Designing an antibody against a phage tail assembly chaperone

The target is a phage tail assembly chaperone from Burkholderiaceae, possibly a single domain of the protein. Its site spans the amino terminus, neighbouring loops and strands, and a helical face. Everything said here about structures and binding comes from computational prediction, not measurement.

Target sequence: MLITIIREKYPVLEHGRDFFVGHPIDERSGKQCGEPFIAVWRSTEIAQPDADLLRQEFSANEGTYRTLLARTYRDRLLRASDARVNVPPDAPESFRANAAAWEQYRQALRELTGQPGFPFDIQWPVAPV

Starting antibody Fv: VH: EVQLVESGGGLVQPGKSLKLSCEASGFFFYFNDDHWVRQAPGRGLESVAYINDVGSEIKYADAVKGRFTVSRDNAKNLLFLQMNILKSEDTAMYYCARDYEDLLYWGQGTMVTVSS VL: DIQMTQSPSSLPASLGDRVTINCQASQDIRNRLNWYQQKPGKAPKLLIYYAKKLLDGVPSRFSGSGSGRDSSFTISSLESEDIGSYYCQQGYSPPLTFGPGTKLEIK

Here is the predicted structure of the unmutated complex.
């Protein structure tokens, strides 16, 4: 997750513009065969971080990083489902029942951080059909 | 190590249905857009379906609209392609692909053959 | 959708030749272009991303260039293991779209 860690620490920087991450691959199999690394760093205001130190910082602060990412993804899921609960009162009963299921889903998302295993063992709610 | 594995392919008669699955492993975070890409024998690569990380944006190739449905189960790291009303022109190798940290990862493919 | 074209469609070449494959997008895709090699019966193998960045382990005889609408892929000295089909693919805007492919063959 090297790109994700860099974006979190330095939100002004863009992958593909300000830095490039390389992915080592095995020449014969074509499969990824090692850790991603910082191939190019263009910022003059922010010193290039050491990729191994970034991974160590992630490991040392894993609960904090996992909490941040889980909340970000939850908030995206909530926004993506906004339209699902806005059903006219005169809509067919099946649509209104579906909106109630979506509201239960959204409530489970709002309660995500209260799960006993949060943020390491998260039981993500399953979206209605 | 990240990996994608497709399953559910096979030989099926025209007009029948088939559901493909793609199991993702080694992906640490949830911000991944997913794709189904197919390749008919002797032909090029064709995107079939796209679904973003939260399921709010879905796109299909014109040839499969109304017949195919893409979905994902983020809790189980699964991607699906429900293929209904299959036609002989749907015969192809089907790959799942995942956009993860601006790099596209591919499965090895599952073959779907639609023949009488 | 962004249309991708690719030339030539078939490329017979001799060992040691320098070969170039061109790719054009219907609109500006900045540097969001990938190049793949595909062997018969195998999944596509990514060689180059962001138009010109080689994945580690990809031989240095492969290179990419270009941005915007026009990109190219070059093999500086063709080897027998380079036979296969080559595809460009834009990653700028979904859905993913691919060039029609270039079949590279040894004369």
């Amino acid at each position: 997750m090297l790109i994700t860690i860099i974006r979190e620490k330095y939100p002004v920087l863009e992958h593909g513009r300000d830095f490039f991450v390389g992915h080592p691959i095995d020449e014969r199999s074509g499969k990824q065969c090692g850790e991603p690394f910082i191939a190019v760093w263009r910022s003059t205001e922010i010193a290039q971080p050491d990729a191994d130190l970034l991974r160590q910082e992630f490991s040392a602060n894993e609960g904090t990083y996992r909490t941040l990412l889980a909340r970000t993804y939850r908030d995206r899921l909530l926004r993506a489902s906004d339209a699902r609960v806005n059903v006219p009162p005169d809509a067919p009963e099946s649509f209104r029942a579906n909106a109630a299921a979506w509201e239960q889903y959204r409530q489970a998302l709002r309660e995500l951080t209260g799960q006993p295993g949060f943020p390491f063992d998260i039981q993500w709610p399953v979206a209605p059909v | 190590e990240v990996q994608l594995v497709e399953s559910g392919g096979g030989l099926v008669q025209p007009g029948k249905s088939l559901k493909l699955s793609c199991e993702a492993s080694g992906f640490f975070f949830y911000f991944n857009d997913d794709h189904w890409v197919r390749q008919a024998p002797g032909r090029g690569l064709e995107s079939v379906a796209y679904i973003n990380d939260v399921g709010s944006e879905i796109k299909y190739a014109d040839a499969v609209k109304g017949r195919f449905t893409v979905s994902r189960d983020n809790a189980k790291n699964l991607l699906f392609l429900q293929m209904n009303i299959l036609k002989s022109e749907d015969t192809a190798m089907y790959y799942c692909a995942r956009d993860y940290e601006d790099l596209l990862y591919w499965g090895q493919g599952t073959m779907v053959t639609v023949s009488s | 959708d962004i249309q991708m074209t690719q030339s030539p469609s078939s490329l017979p070449a001799s060992l040691g030749d320098r070969v170039t494959i061109n790719c054009q997008a219907s609109q500006d895709i900045r540097n969001r272009l990938n190049w793949y090699q595909q062997k018969p019966g195998k999944a596509p193998k990514l060689l180059i991303y962001y138009a010109k960045k080689l994945l580690d382990g990809v031989p240095s005889r492969f290179s990419g260039s270009g941005s915007g609408r026009d990109s190219s892929f070059t093999i500086s000295s063709l080897e027998s293991e380079d036979i296969g089909s080559y595809y460009c693919q834009q990653g700028y805007s979904p859905p993913l779209t691919f060039g029609p492919g270039t079949k590279l063959e040894i004369k």

Antibody residues carry H: for the heavy chain or L: for the light chain, numbered sequentially along each chain. Residues without a prefix, such as histidine H23, belong to the target. Each variant adds one mutation to the working design, the best so far, and is compared with it.

The first variant, H:L103F in CDR-H3, is predicted to bind better. Leucine and phenylalanine both pack against H23, and L:Y49 gains a contact with F20. A flat aromatic ring may fit the histidine better than a branched side chain does. The mutation enters the working design.

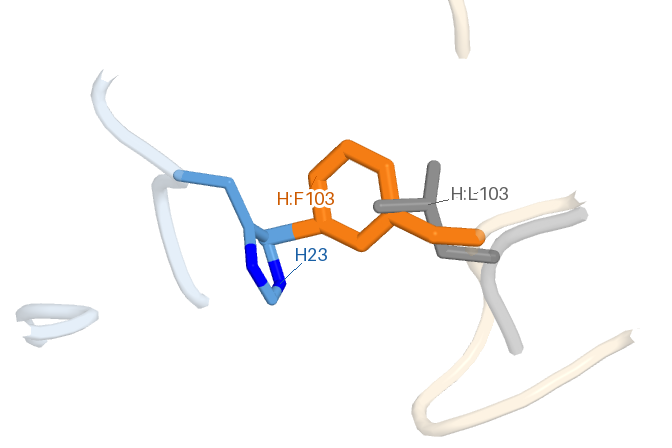
H:L103F beside H23, with the old side chain in gray, the new one in orange and the target in blue. Here and below, any dashes link polar atoms that lie close in one sampled model; only those that persist from model to model count as bonds in the text.

With H:Y105G, also in CDR-H3, predicted binding is much weaker. The tyrosine hydrogen-bonds to Q32, whereas the variant cannot be placed reliably on the target. Glycine removes that bond and may also loosen the base of the loop. The tyrosine stays.

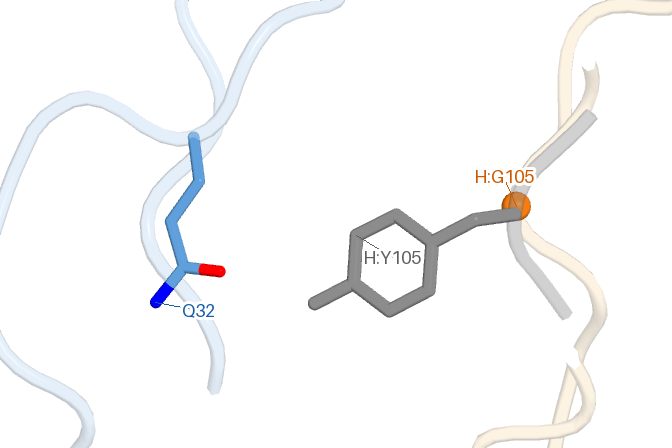
H:Y105G and Q32, with the variant overlaid on the earlier pose.

H:E101V, in the middle of CDR-H3, is predicted to bind much worse. The glutamate hydrogen-bonds to the backbone of M1, L2, I3 and T4, makes a further hydrogen bond to T4, and packs against M1 and I3. The start of a helix exposes backbone NH groups that suit a carboxylate. Valine cannot accept hydrogen bonds from them, which probably explains why no dependable pose emerges. It is discarded.

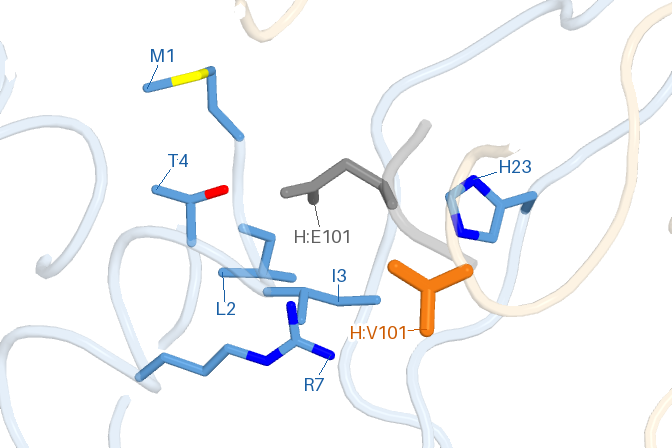
H:E101V overlaid on the earlier pose, near M1 to T4, R7 and H23.

H:Y30F in CDR-H1 leaves predicted binding essentially unchanged. The tyrosine packs against Y73 and W124 and hydrogen-bonds to W124. Phenylalanine loses that bond but keeps the packing and adds L69 and A70, while H:D102 stops packing against H15. Gains and losses may cancel, so the hydroxyl appears dispensable. The working design keeps tyrosine.

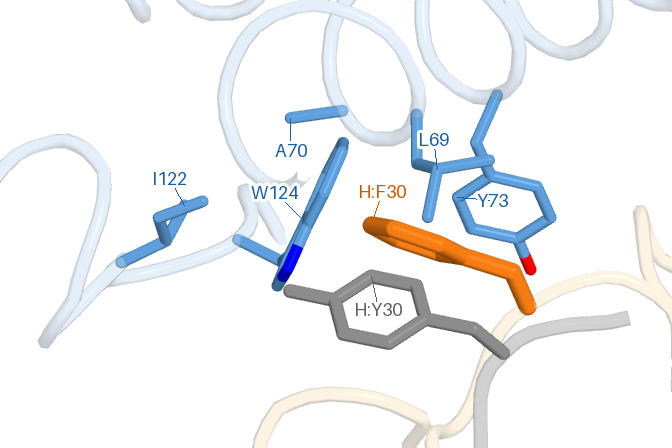
H:Y30F among L69, A70, Y73, I122 and W124.

Predicted binding is greatly reduced by H:E101L. Leucine is closer to glutamate in size than valine is, but it too has nothing to offer the backbone from M1 to T4, and the model settles on no clear pose. Hydrophobic bulk does not seem to replace the hydrogen bonds, and glutamate remains.

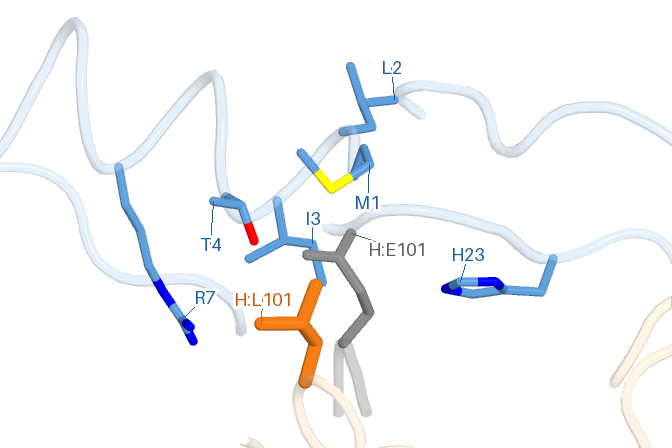
H:E101L overlaid on the earlier pose, near M1 to T4, R7 and H23.

In CDR-L2, L:Y50L is predicted to bind worse. The tyrosine hydrogen-bonds to H15 and lies against H15, G16 and F20. With leucine, the binding arrangement is uncertain. Ring and hydroxyl are lost together, so either could account for the drop. The mutation is not kept.

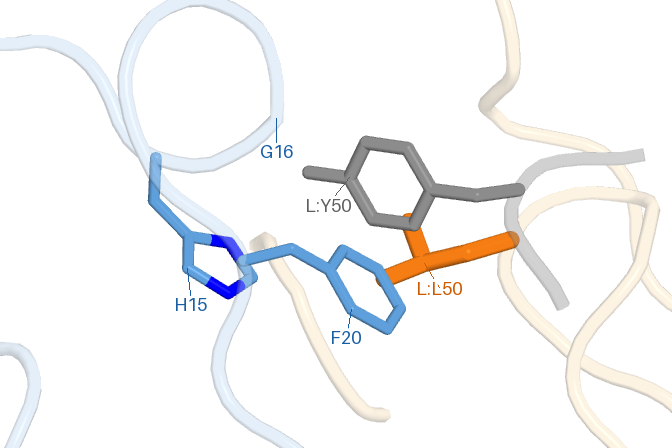
L:Y50L overlaid on the earlier pose, with H15, G16 and F20.

For H:Y100N in CDR-H3, predicted binding is far weaker. The tyrosine only grazes M1, yet the asparagine variant has no trustworthy pose. Target contacts do not explain this. The ring may support the loop that presents H:E101, and it stays in place.

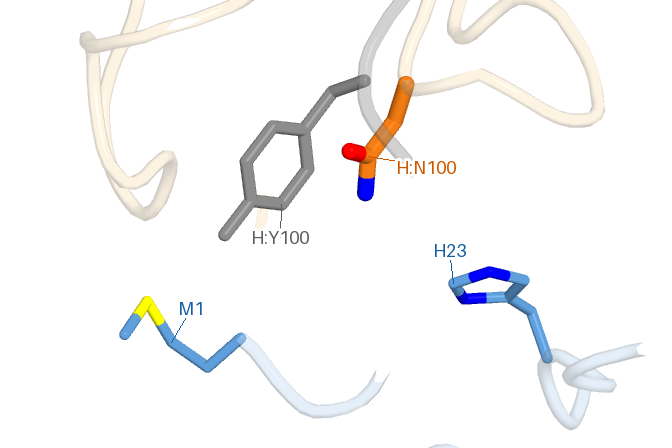
H:Y100N with M1 and H23.

H:E101Y sharply reduces predicted binding. Tyrosine can form hydrogen bonds, but its neutral hydroxyl on a bulky ring is probably a poor substitute for a carboxylate gathering the backbone groups of M1 to T4. No convincing complex is modelled, and the variant is dropped.

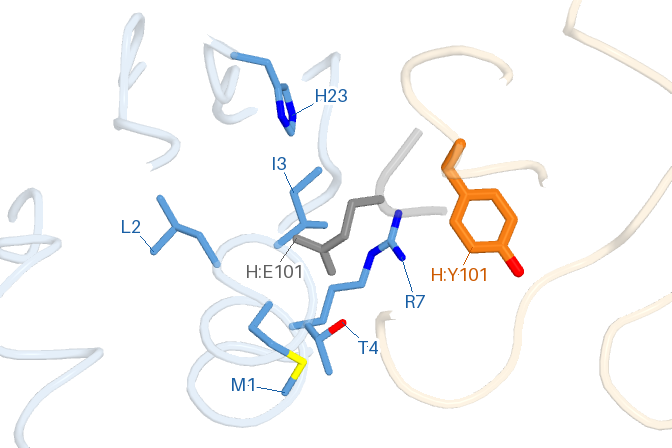
H:E101Y overlaid on the earlier pose, near M1 to T4, R7 and H23.

At the neighbouring CDR-H3 position, H:D102N makes predicted binding weaker. The aspartate forms a salt bridge with R7, and both hydrogen-bonds to and packs against H15. Asparagine has nearly the same shape but no charge, and its pose is unresolved. This suggests that the carboxylate suits these surroundings, so aspartate is retained.

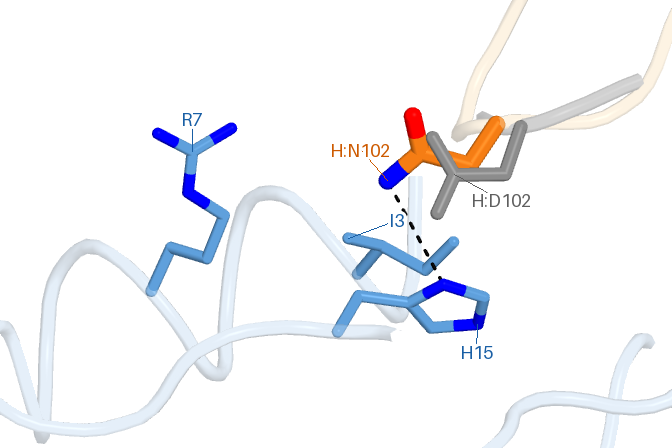
H:D102N with I3, R7 and H15.

The H:E101M variant is predicted to bind far worse. Methionine is long and flexible enough that it might pack against M1 and I3, but it cannot reproduce glutamate's hydrogen bonds, and again no reliable pose is found. Small, branched, aromatic and flexible replacements all fare badly, pointing to the carboxylate as the feature that matters. Glutamate stays.

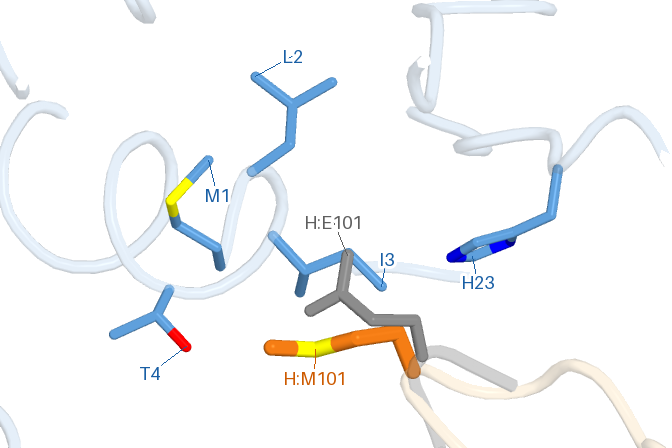
H:E101M with M1 to T4 and H23.

Predicted binding is improved by L:D56Y in CDR-L2. Both aspartate and tyrosine pack against P24, and elsewhere H:D53 loses its packing against Y73, so the contacts do not account for the gain. Aromatic rings often sit well on proline, and removing an acid near a loop containing D26 and E27 could help, but both ideas are conjecture. The tyrosine is carried forward.

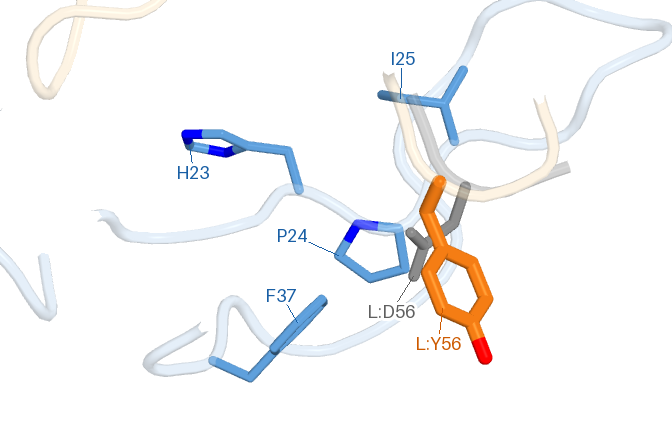
L:D56Y with H23, P24, I25 and F37.

With L:R32N in CDR-L1, predicted binding is about the same. Neither side chain makes a consistent contact with the target, which probably explains the indifference. A salt bridge between L:K45 and E27 disappears at no evident net cost. The working design keeps arginine.

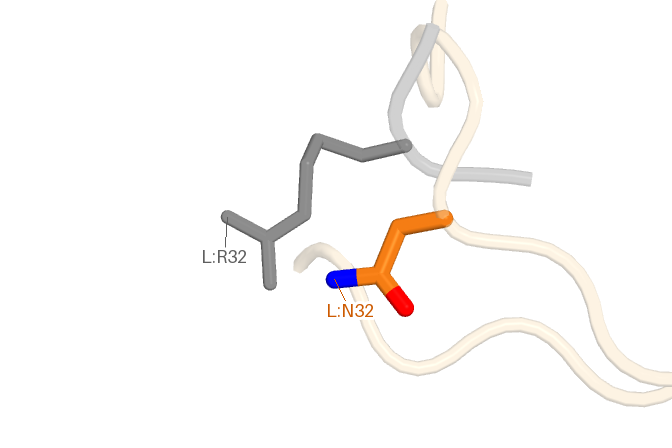
L:R32N, with no target residue close enough to draw.

L:K53F in CDR-L2 is predicted to bind much better. The lysine packs against F20 but brings its positive charge close to R42. Phenylalanine keeps the F20 contact and adds A39, so it plausibly relieves repulsion while covering a hydrophobic patch on the strands. Elsewhere, L:N31 meets F20, L:L55 meets E27 and H:D53 regains Y73, although L:Y50 loses G16. The mutation joins the working design.

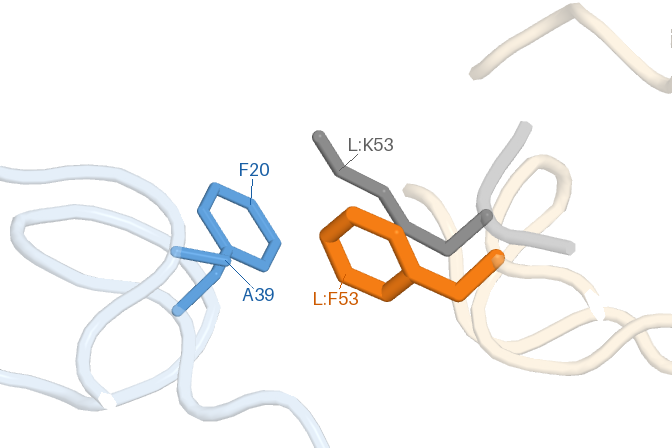
L:K53F with F20 and A39, the old binder overlaid on the new pose.

With L:N31Y in CDR-L1, predicted binding is stronger. Asparagine only packs against F20. Tyrosine lies against H15, G16 and F20 and hydrogen-bonds to H15, including its backbone, while L:Y50 gains packing and a hydrogen bond with H23. These additions apparently outweigh the loss of a backbone hydrogen bond between H:E101 and H23 and of the salt bridge between H:D102 and R7. The mutation is kept.

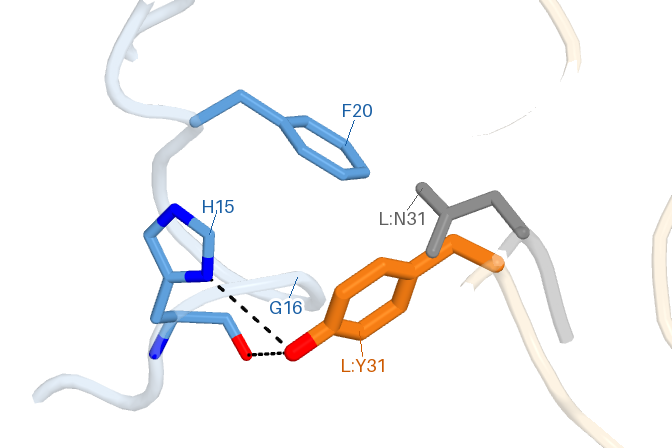
L:N31Y with H15, G16 and F20.

The best design overall combines H:L103F, L:D56Y, L:K53F and L:N31Y. It is predicted to bind much better than the starting antibody, and its interface is modelled with confidence.

Final sequence: VH: EVQLVESGGGLVQPGKSLKLSCEASGFFFYFNDDHWVRQAPGRGLESVAYINDVGSEIKYADAVKGRFTVSRDNAKNLLFLQMNILKSEDTAMYYCARDYEDFLYWGQGTMVTVSS VL: DIQMTQSPSSLPASLGDRVTINCQASQDIRYRLNWYQQKPGKAPKLLIYYAKFLLYGVPSRFSGSGSGRDSSFTISSLESEDIGSYYCQQGYSPPLTFGPGTKLEIK

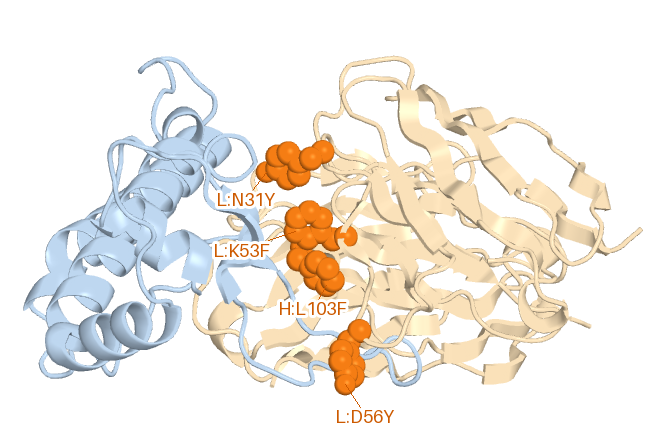
The final complex, with the target in pale blue, the antibody in pale orange and the mutated side chains as orange spheres.

The predictions favor a binder anchored by glutamate at H:101, hydrogen-bonding to the target's amino terminus. They also favor aspartate at H:102 beside H15, although its salt bridge to R7 is absent from the final model. Tyrosines are preferred at H:100, despite little direct contact, and at H:105, although the final model no longer shows its bond to Q32.

Around the loops and strands, the predictions favor aromatic side chains: phenylalanine at H:103 against H23 and I25, tyrosines at L:31 and L:50 around H15 and F20, phenylalanine at L:53 over F20 and A39, and tyrosine at L:56 by the loop from I25 to C33. On the helical face, the aromatic run from H:F28 to H:F31 covers L69, Y73 and their neighbours, H:V54 packs nearby, and H:D53 pairs with R76. Of these, only H:30 is varied, and tyrosine and phenylalanine serve about equally.

The changes to avoid, according to the predictions, are neutralizing either CDR-H3 acid, replacing the tyrosines at H:100, H:105 or L:50 with small or aliphatic residues, and placing a positive charge at L:53, close to R42.